The starting design is a 63-residue minibinder modelled against a bacterial core-binding (CB) domain-containing protein. Nothing here is measured in the lab: every structure and outcome comes from a prediction model.

Target: MKRFESFLAPLMEEFLTYRESQGYVLKNYKAKLQRFDDYLVENGKDSGLLDSAFFLEMRTNLKMEPVSVNITLSAVRNFFQFLVRRGYYQSNPFEMFHQ

Starting design: NSLSASGASAAGYELEELQDGLDMLIDMAKEAKADGDKDFEEELESLISTVISLIEELKEENQ

Predicted starting complex, target first:
């Protein structure tokens, strides 16, 4: 069983606990967040606020089918919305001006 | 946004992964609607449509 290892790991656990308390079975949320956590570790991100430039670069660097990339990014955007609601971020860095 | 449903090919996707992803996307779209986040809801609905089309294509190929 893999654990989250990045600097966001405690927040990822908090998010999954919250989703479970809402009554959702979240195995796919965990799988998508695990891909994000692995990316953070591989690219040497160990602190600080992530910005939109980082996430645009991540979109091009994830090695999976385009629809799978978009599913993963949707889960990460949802996670950051939770972080904003809990006060960990002032704004969601995944916010897109298009659409 | 490149999440539009046009022209997607099912080659390279796994049926179970798409089905699990669809369930998650539907949950997130309901939440985005309740939160009033129209931009995210619209992106999710477009992605949901694409995933449904891929699932249908894979089911036809597996007959």
């Amino acid at each position: 069983m893999k654990r989250f290892e990045s600097f966001l790991a405690p927040l990822m656990e908090e998010f999954l606990t919250y989703r479970e308390s809402q009554g959702y079975v979240l195995k796919n949320y965990k799988a998508k967040l695990q891909r994000f956590d692995d990316y953070l570790v591989e690219n040497g991100k160990d602190s600080g606020l992530l910005d939109s430039a980082f996430f645009l670069e991540m979109r091009t660097n994830l090695k999976m089918e385009p629809v799978s990339v978009n599913i993963t990014l949707s889960a990460v955007r949802n996670f950051f919305q939770f972080l904003v609601r809990r006060g960990y971020y002032q704004s969601n860095p995944f916010e897109m001006f298009h659409q | 946004n490149s999440l539009s449903a046009s022209g997607a090919s099912a080659a390279g996707y796994e049926l179970e992964e798409l089905q699990d992803g669809l369930d998650m996307l539907i949950d997130m779209a309901k939440e985005a609607k309740a939160d009033g986040d129209k931009d995210f809801e619209e992106e999710l609905e477009s992605l949901i449509s694409t995933v449904i089309s891929l699932i249908e294509e894979l089911k036809e190929e597996n007959q």

The binder lays two helices across a mostly helical surface. Helix 1 packs M24 and M28 around target Y29 and A75, while its E17, E31 and D35 pair with target R35, R19 and R85. Helix 2 runs F40, L47, V51 and L54 along the target from R77 to V67. Each variant is built on, and compared with, the best design so far, called the template.

## Variant 1: E17→D, M24→F

On binder helix 1, E17 forms a salt bridge with target R35, and M24 packs against target N28, Y29, K32 and A75. The pair is predicted to weaken affinity and is dropped. F24 keeps those neighbours and adds target I71, but D17 makes no steady contact. The shorter acid may fall short of the arginine, or the rigid ring may fit less well than methionine.

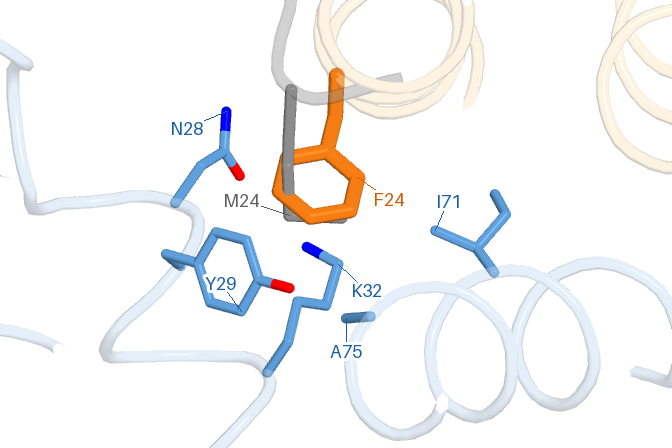
M24→F beside target N28, Y29, K32, I71 and A75, with the old side chain gray, the new one orange and target residues blue. The close-ups each come from a single predicted structure, whose polar contacts are dashed; a bond that most other predictions lack is treated as absent in the text.

## Variant 2: E31→D, E43→S, L47→H

Binder E31 bonds to target R19 and N78. On helix 2, E43 pairs with target R77 and touches Q99, while L47 rests on target N70 and I71. With these substitutions installed, the binder is predicted to be equivalent, so the template stays. D31 keeps both partners, S43 gives up the salt bridge, and H47 holds only N70. Binder E17 also trades target R35 for S68, while D37 picks up target R77, perhaps offsetting the losses.

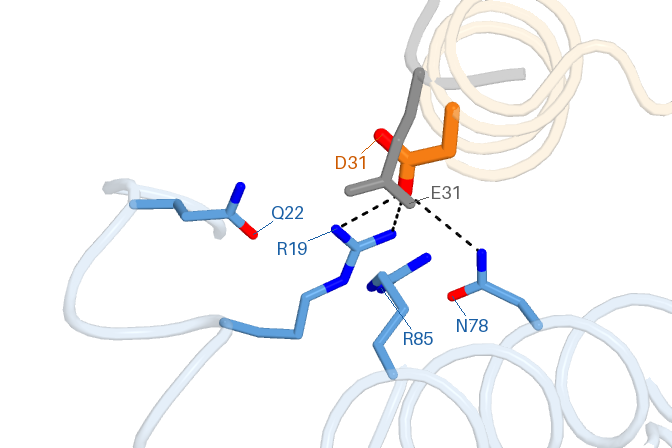
E31→D with target R19, Q22, N78 and R85.

## Variant 3: G21→S, D39→S

Binder G21, in helix 1, only grazes target I71, and D39, in helix 2, has no steady partner. The binder bearing both serines outperforms the template in the model and replaces it. S21 hydrogen-bonds to target K32 and packs on I71, whereas S39 just brushes target R77. Position 21 is the likelier contributor, since a small hydroxyl serves both neighbours, but neither substitution is tested alone.

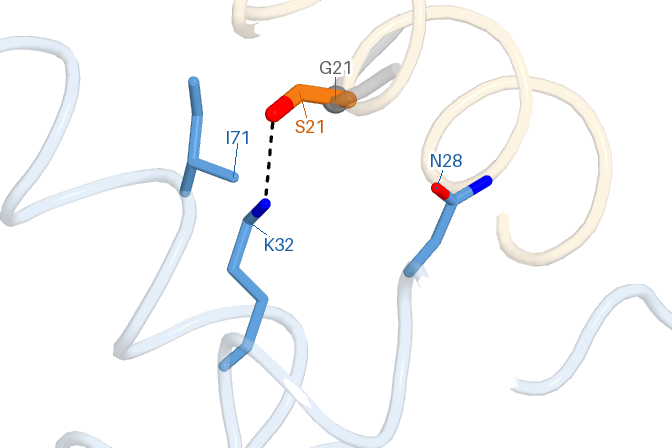
G21→S with target N28, K32 and I71.

## Variant 4: G12→I, L44→S

Binder G12, in the loop before helix 1, lightly touches target E65, and L44 in helix 2 skims target S74. Predicted affinity is far lower, and the template is kept. I12 packs on E65, but S44 loses contact and binder L47 slips off target I71. A branched residue may strain a loop suited to glycine, or serine may support helix 2 poorly.

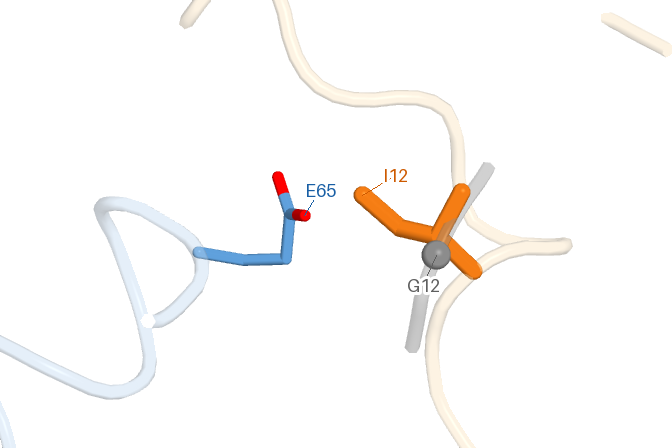
G12→I beside target E65.

## Variant 5: Y13→Q, F40→Y

Binder Y13 packs on target E65 and V67 and hydrogen-bonds to the V67 backbone. At the opposite end, F40 lies against target S74, R77 and N78. Computed affinity turns out much lower, so neither substitution is retained. Y40 still packs on R77, adding Q81 and a bond to the S74 backbone, but Q13 holds nothing. Losing the aromatic anchor at 13 is the most plausible cause.

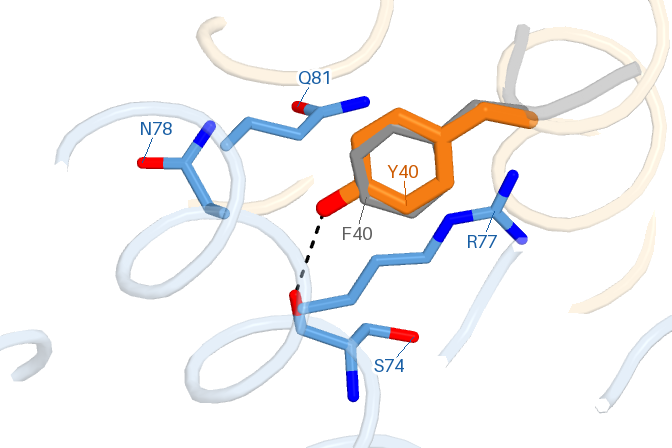
F40→Y with target S74, R77, N78 and Q81.

## Variant 6: S21→A, D27→N, V51→A

Binder S21 bonds to target K32 and packs on I71, D27 leans on target Y24, and V51 grazes target V67 and I71. The thing to know about this trio is that it weakens the modelled interaction, and it is discarded. N27 stays on Y24 and A21 on I71, but the K32 bond goes and A51 loses touch. The missing hydroxyl and thinner packing could both contribute.

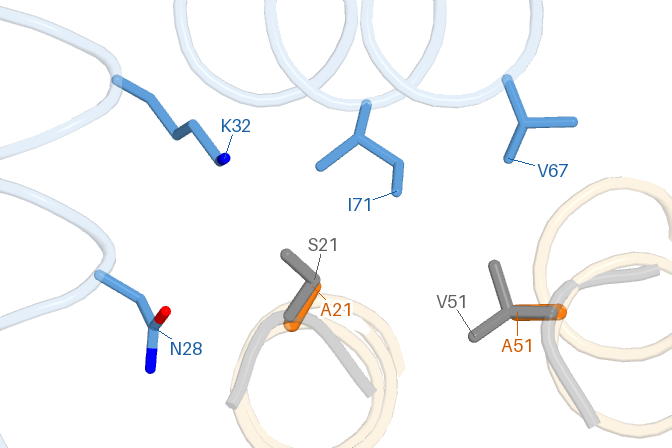
S21→A and V51→A with target N28, K32, V67 and I71.

## Variant 7: S21→T, D35→Y, L47→F

Binder S21 engages target K32 and I71, D35 pairs with target R85, and L47 covers target N70 and I71. These substitutions reduce predicted affinity and are set aside. T21 bonds to target N28 instead of K32, Y35 bonds to target Y18 and R85, and F47 keeps leucine's partners. However, binder Y13 lets go of target V67, and E17 of target R35, suggesting that the bulkier residues shift the binder.

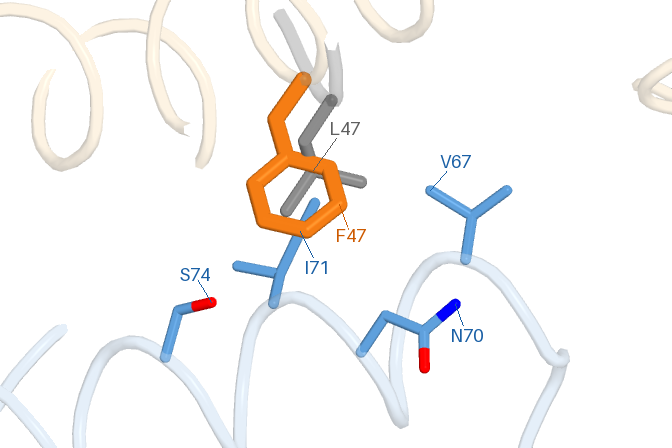
L47→F with target V67, N70, I71 and S74.

## Variant 8: D20→E, L25→R

In binder helix 1, D20 forms a salt bridge with target K27 and a backbone hydrogen bond to N28, while L25 barely reaches target I71 and S74. With both replaced, the binder is expected to be far inferior, and the template stands. The model cannot place this variant reliably, so there are no contacts to interpret. One guess is that arginine's charge is unwelcome near the hydrophobic I71.

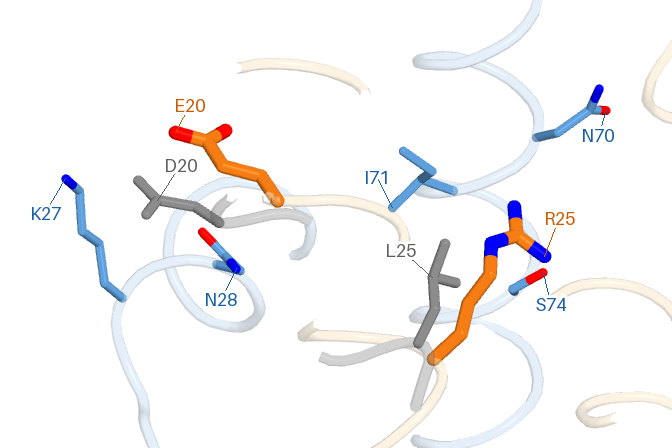
D20→E and L25→R with target K27, N28, N70, I71 and S74.

## Variant 9: D35→K, L47→I

Binder D35 pairs with target R85 at the end of helix 1, and L47 packs on target N70 and I71. The variant is predicted to perform like the template, which stays. K35 puts a positive charge near R85, and I47 retains only N70. Both look like losses, so the contacts do not explain the result, though a salt bridge at the rim may be worth little.

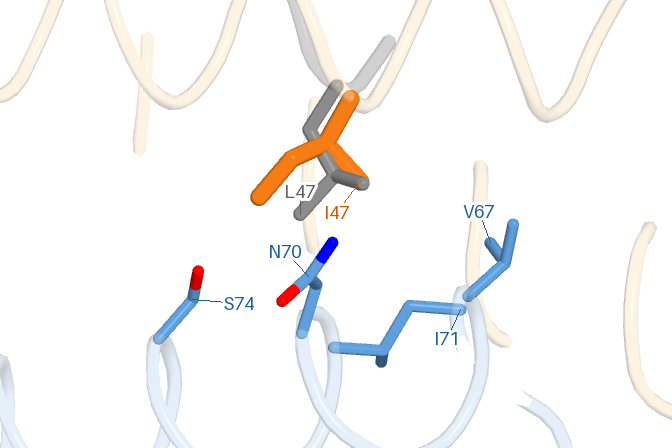
L47→I with target V67, N70, I71 and S74.

## Variant 10: E17→L, L44→F, L47→F

Binder E17 pairs with target R35, L44 skims target S74, and L47 sits on target N70 and I71. Modelled affinity is far below the template's, and the variant is dropped. L17 merely brushes target N28, F44 reaches target N78, and F47 packs on N70 and S74. Binder D20, S21 and M24 lose their links to target N28, K32 and A75, respectively, as if the rings were levering helix 1 out of place.

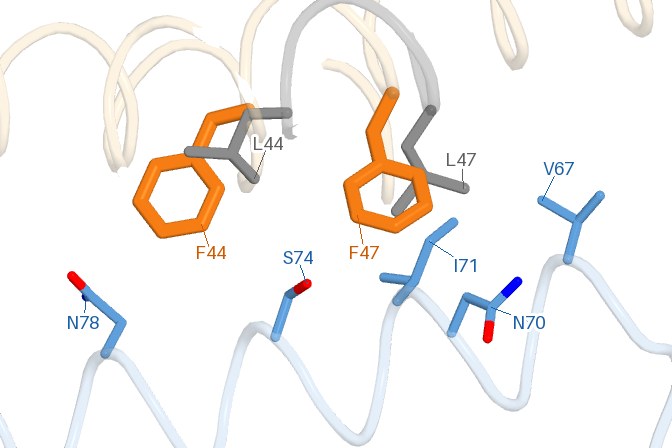
L47→F and L44→F with target V67, N70, I71, S74 and N78.

## Variant 11: E43→K, L47→I

Binder E43 pairs with target R77 and packs on H98, one helical turn from L47 on target N70 and I71. Predicted affinity turns out lower, leaving the template in place. K43 moves to target F97, and I47 again keeps only N70. Since variant 9 tolerates I47 and variant 2 tolerates losing this salt bridge, a positive charge near R77 is the likelier problem.

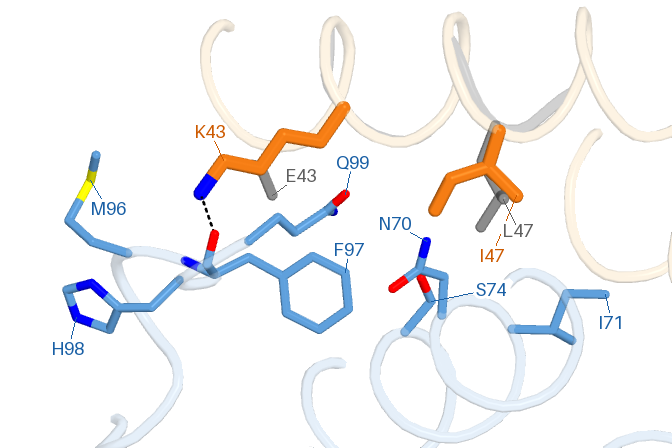
L47→I and E43→K with target N70, I71, S74 and M96 through Q99.

## Variant 12: L44→Y, L47→A

Binder L44 lightly touches target S74, and L47 packs on target N70 and I71. Together, the substitutions greatly weaken the computed interaction and are not kept. Y44 packs on S74 while binder F40 loses it, and A47 contacts nothing steadily. Tyrosine probably crowds its neighbour, and alanine may leave a gap.

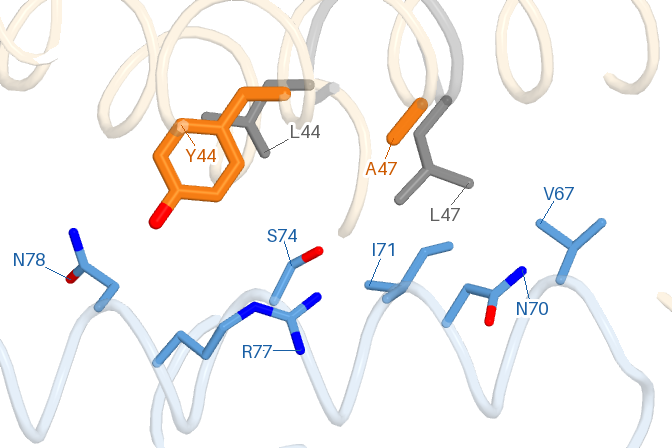
L47→A and L44→Y with target V67, N70, I71, S74, R77 and N78.

## Variant 13: N1→S, D23→E, E43→I

Binder N1, at the chain's start, and D23, in helix 1, have no steady partners. E43 engages target R77 and H98. This set improves predicted affinity and becomes the template. S1 stays free, E23 brushes target V25 and N28, and I43 only grazes R77, with the salt bridge gone. The contacts do not explain the gain, although glutamate does favor a helix more than aspartate.

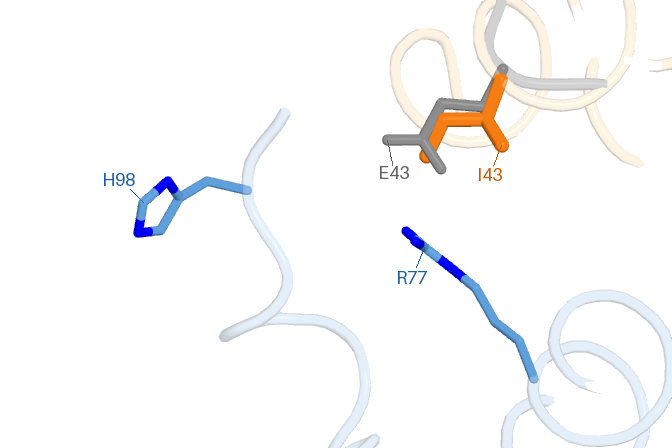
E43→I with target R77 and H98.

## Variant 14: S6→I, L44→N

Binder S6, in the opening loop, is free of the target, and L44 skims target S74. With this pair installed, the binder is expected to be equivalent, so the template is unchanged. I6 remains free, N44 hydrogen-bonds to S74, and binder T50 meets target V67. Asparagine is close to leucine in size, which may be why it fits.

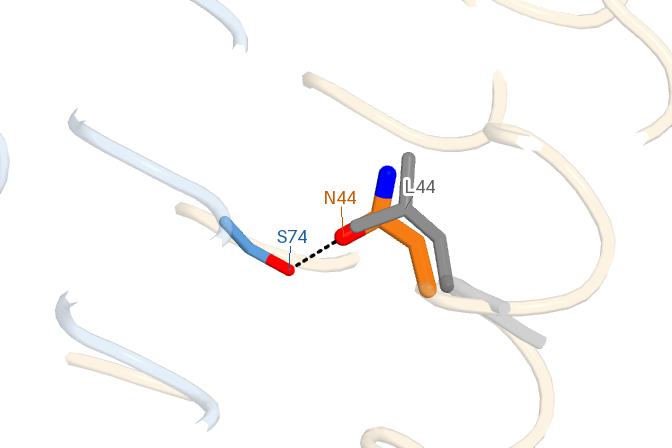
L44→N beside target S74.

## Variant 15: D27→E, S39→N

Binder D27 packs on target Y24, and S39 brushes target R77. The variant underperforms the template in the model and is discarded. E27 keeps Y24 and gains a salt bridge with target R19, while N39 loses contact. The contacts offer no clear explanation, and an added salt bridge is no guarantee of improvement.

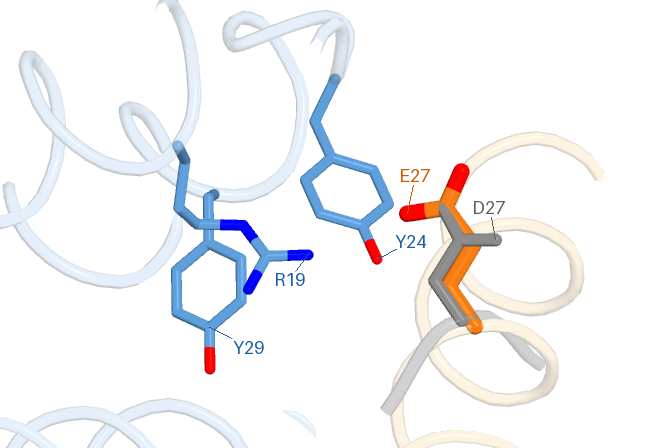
D27→E with target R19, Y24 and Y29.

## Variant 16: L44→Y, L47→F

Binder L44 grazes target S74, and L47 covers target N70 and I71. Predicted affinity is far lower, so both leucines stay. Y44 packs on S74 and bonds to target R77 and N78, and F47 lies on target N70 and F97. Meanwhile, binder E31 loses N78 and F40 loses S74. As in variant 12, the tyrosine seems to displace established contacts.

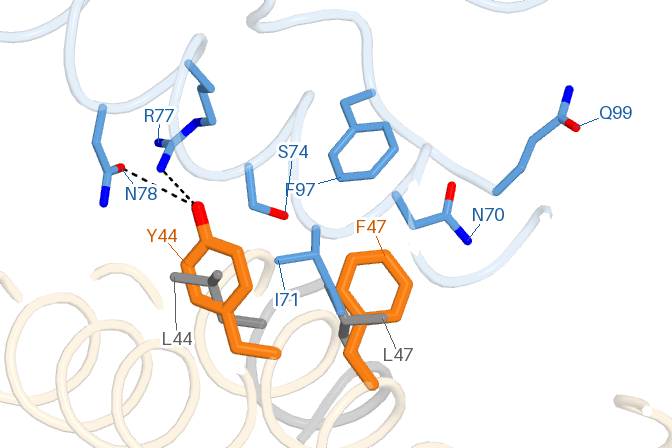
L47→F and L44→Y with target N70, I71, S74, R77, N78, F97 and Q99.

## Variant 17: I43→M, L47→I, V51→M

Along binder helix 2, I43 brushes target R77, L47 packs on target N70 and I71, and V51 grazes target V67 and I71. Computed affinity turns out lower, and the template is retained. M43 makes only glancing contacts, I47 keeps N70, and M51 packs on I71. Binder M24 loses target A75 and E31 loses target N78, so the longer side chains may disturb how helix 1 sits.

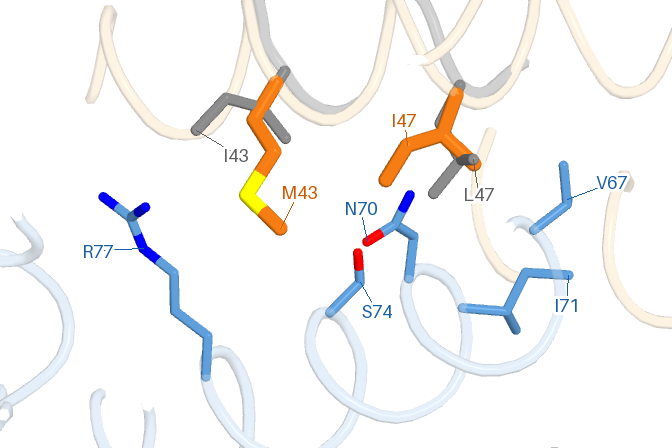
L47→I and I43→M with target V67, N70, I71, S74 and R77.

## What this target wants from a binder

The best design is variant 13, carrying N1→S, G21→S, D23→E, D39→S and E43→I. It is predicted to bind far better than the start, with a confidently modelled interface.

Final design: SSLSASGASAAGYELEELQDSLEMLIDMAKEAKADGDKSFEEILESLISTVISLIEELKEENQ

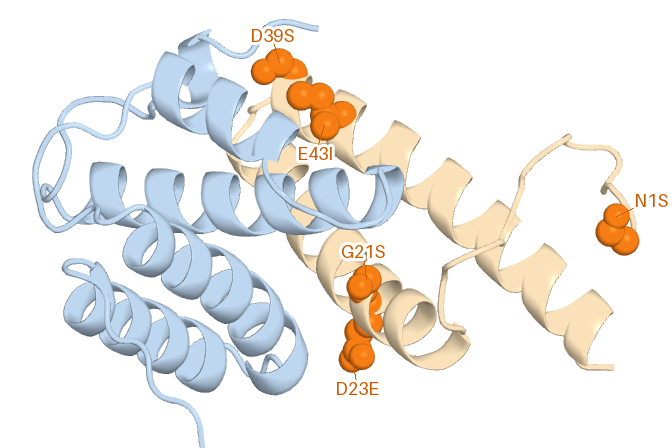
The whole final complex, with the target pale blue, the binder pale orange and side chains that differ from the start as orange spheres.

The predictions favor a hydrophobic centre, with binder M24 and M28 around target Y29 and A75, F40 against target S74 and R77, L47 on target N70 and I71, and L54 on target V67. They also favor the aromatic Y13 beside target E65 and V67, and a serine at binder position 21, where it can reach target K32 and I71.

Around that centre, binder acids E17, D20, E31 and D35 meet target R35, K27, R19 and R85. Not every charge pair appears necessary: position 35 tolerates lysine, and the best design has isoleucine at 43.

The predictions argue against rings at binder position 44, where leucine or asparagine fits, and against phenylalanine or alanine at 47. Arginine at 25, lysine at 43 and replacements for V51 also appear only in poorer variants. Because substitutions always come in groups, each of these preferences remains an inference.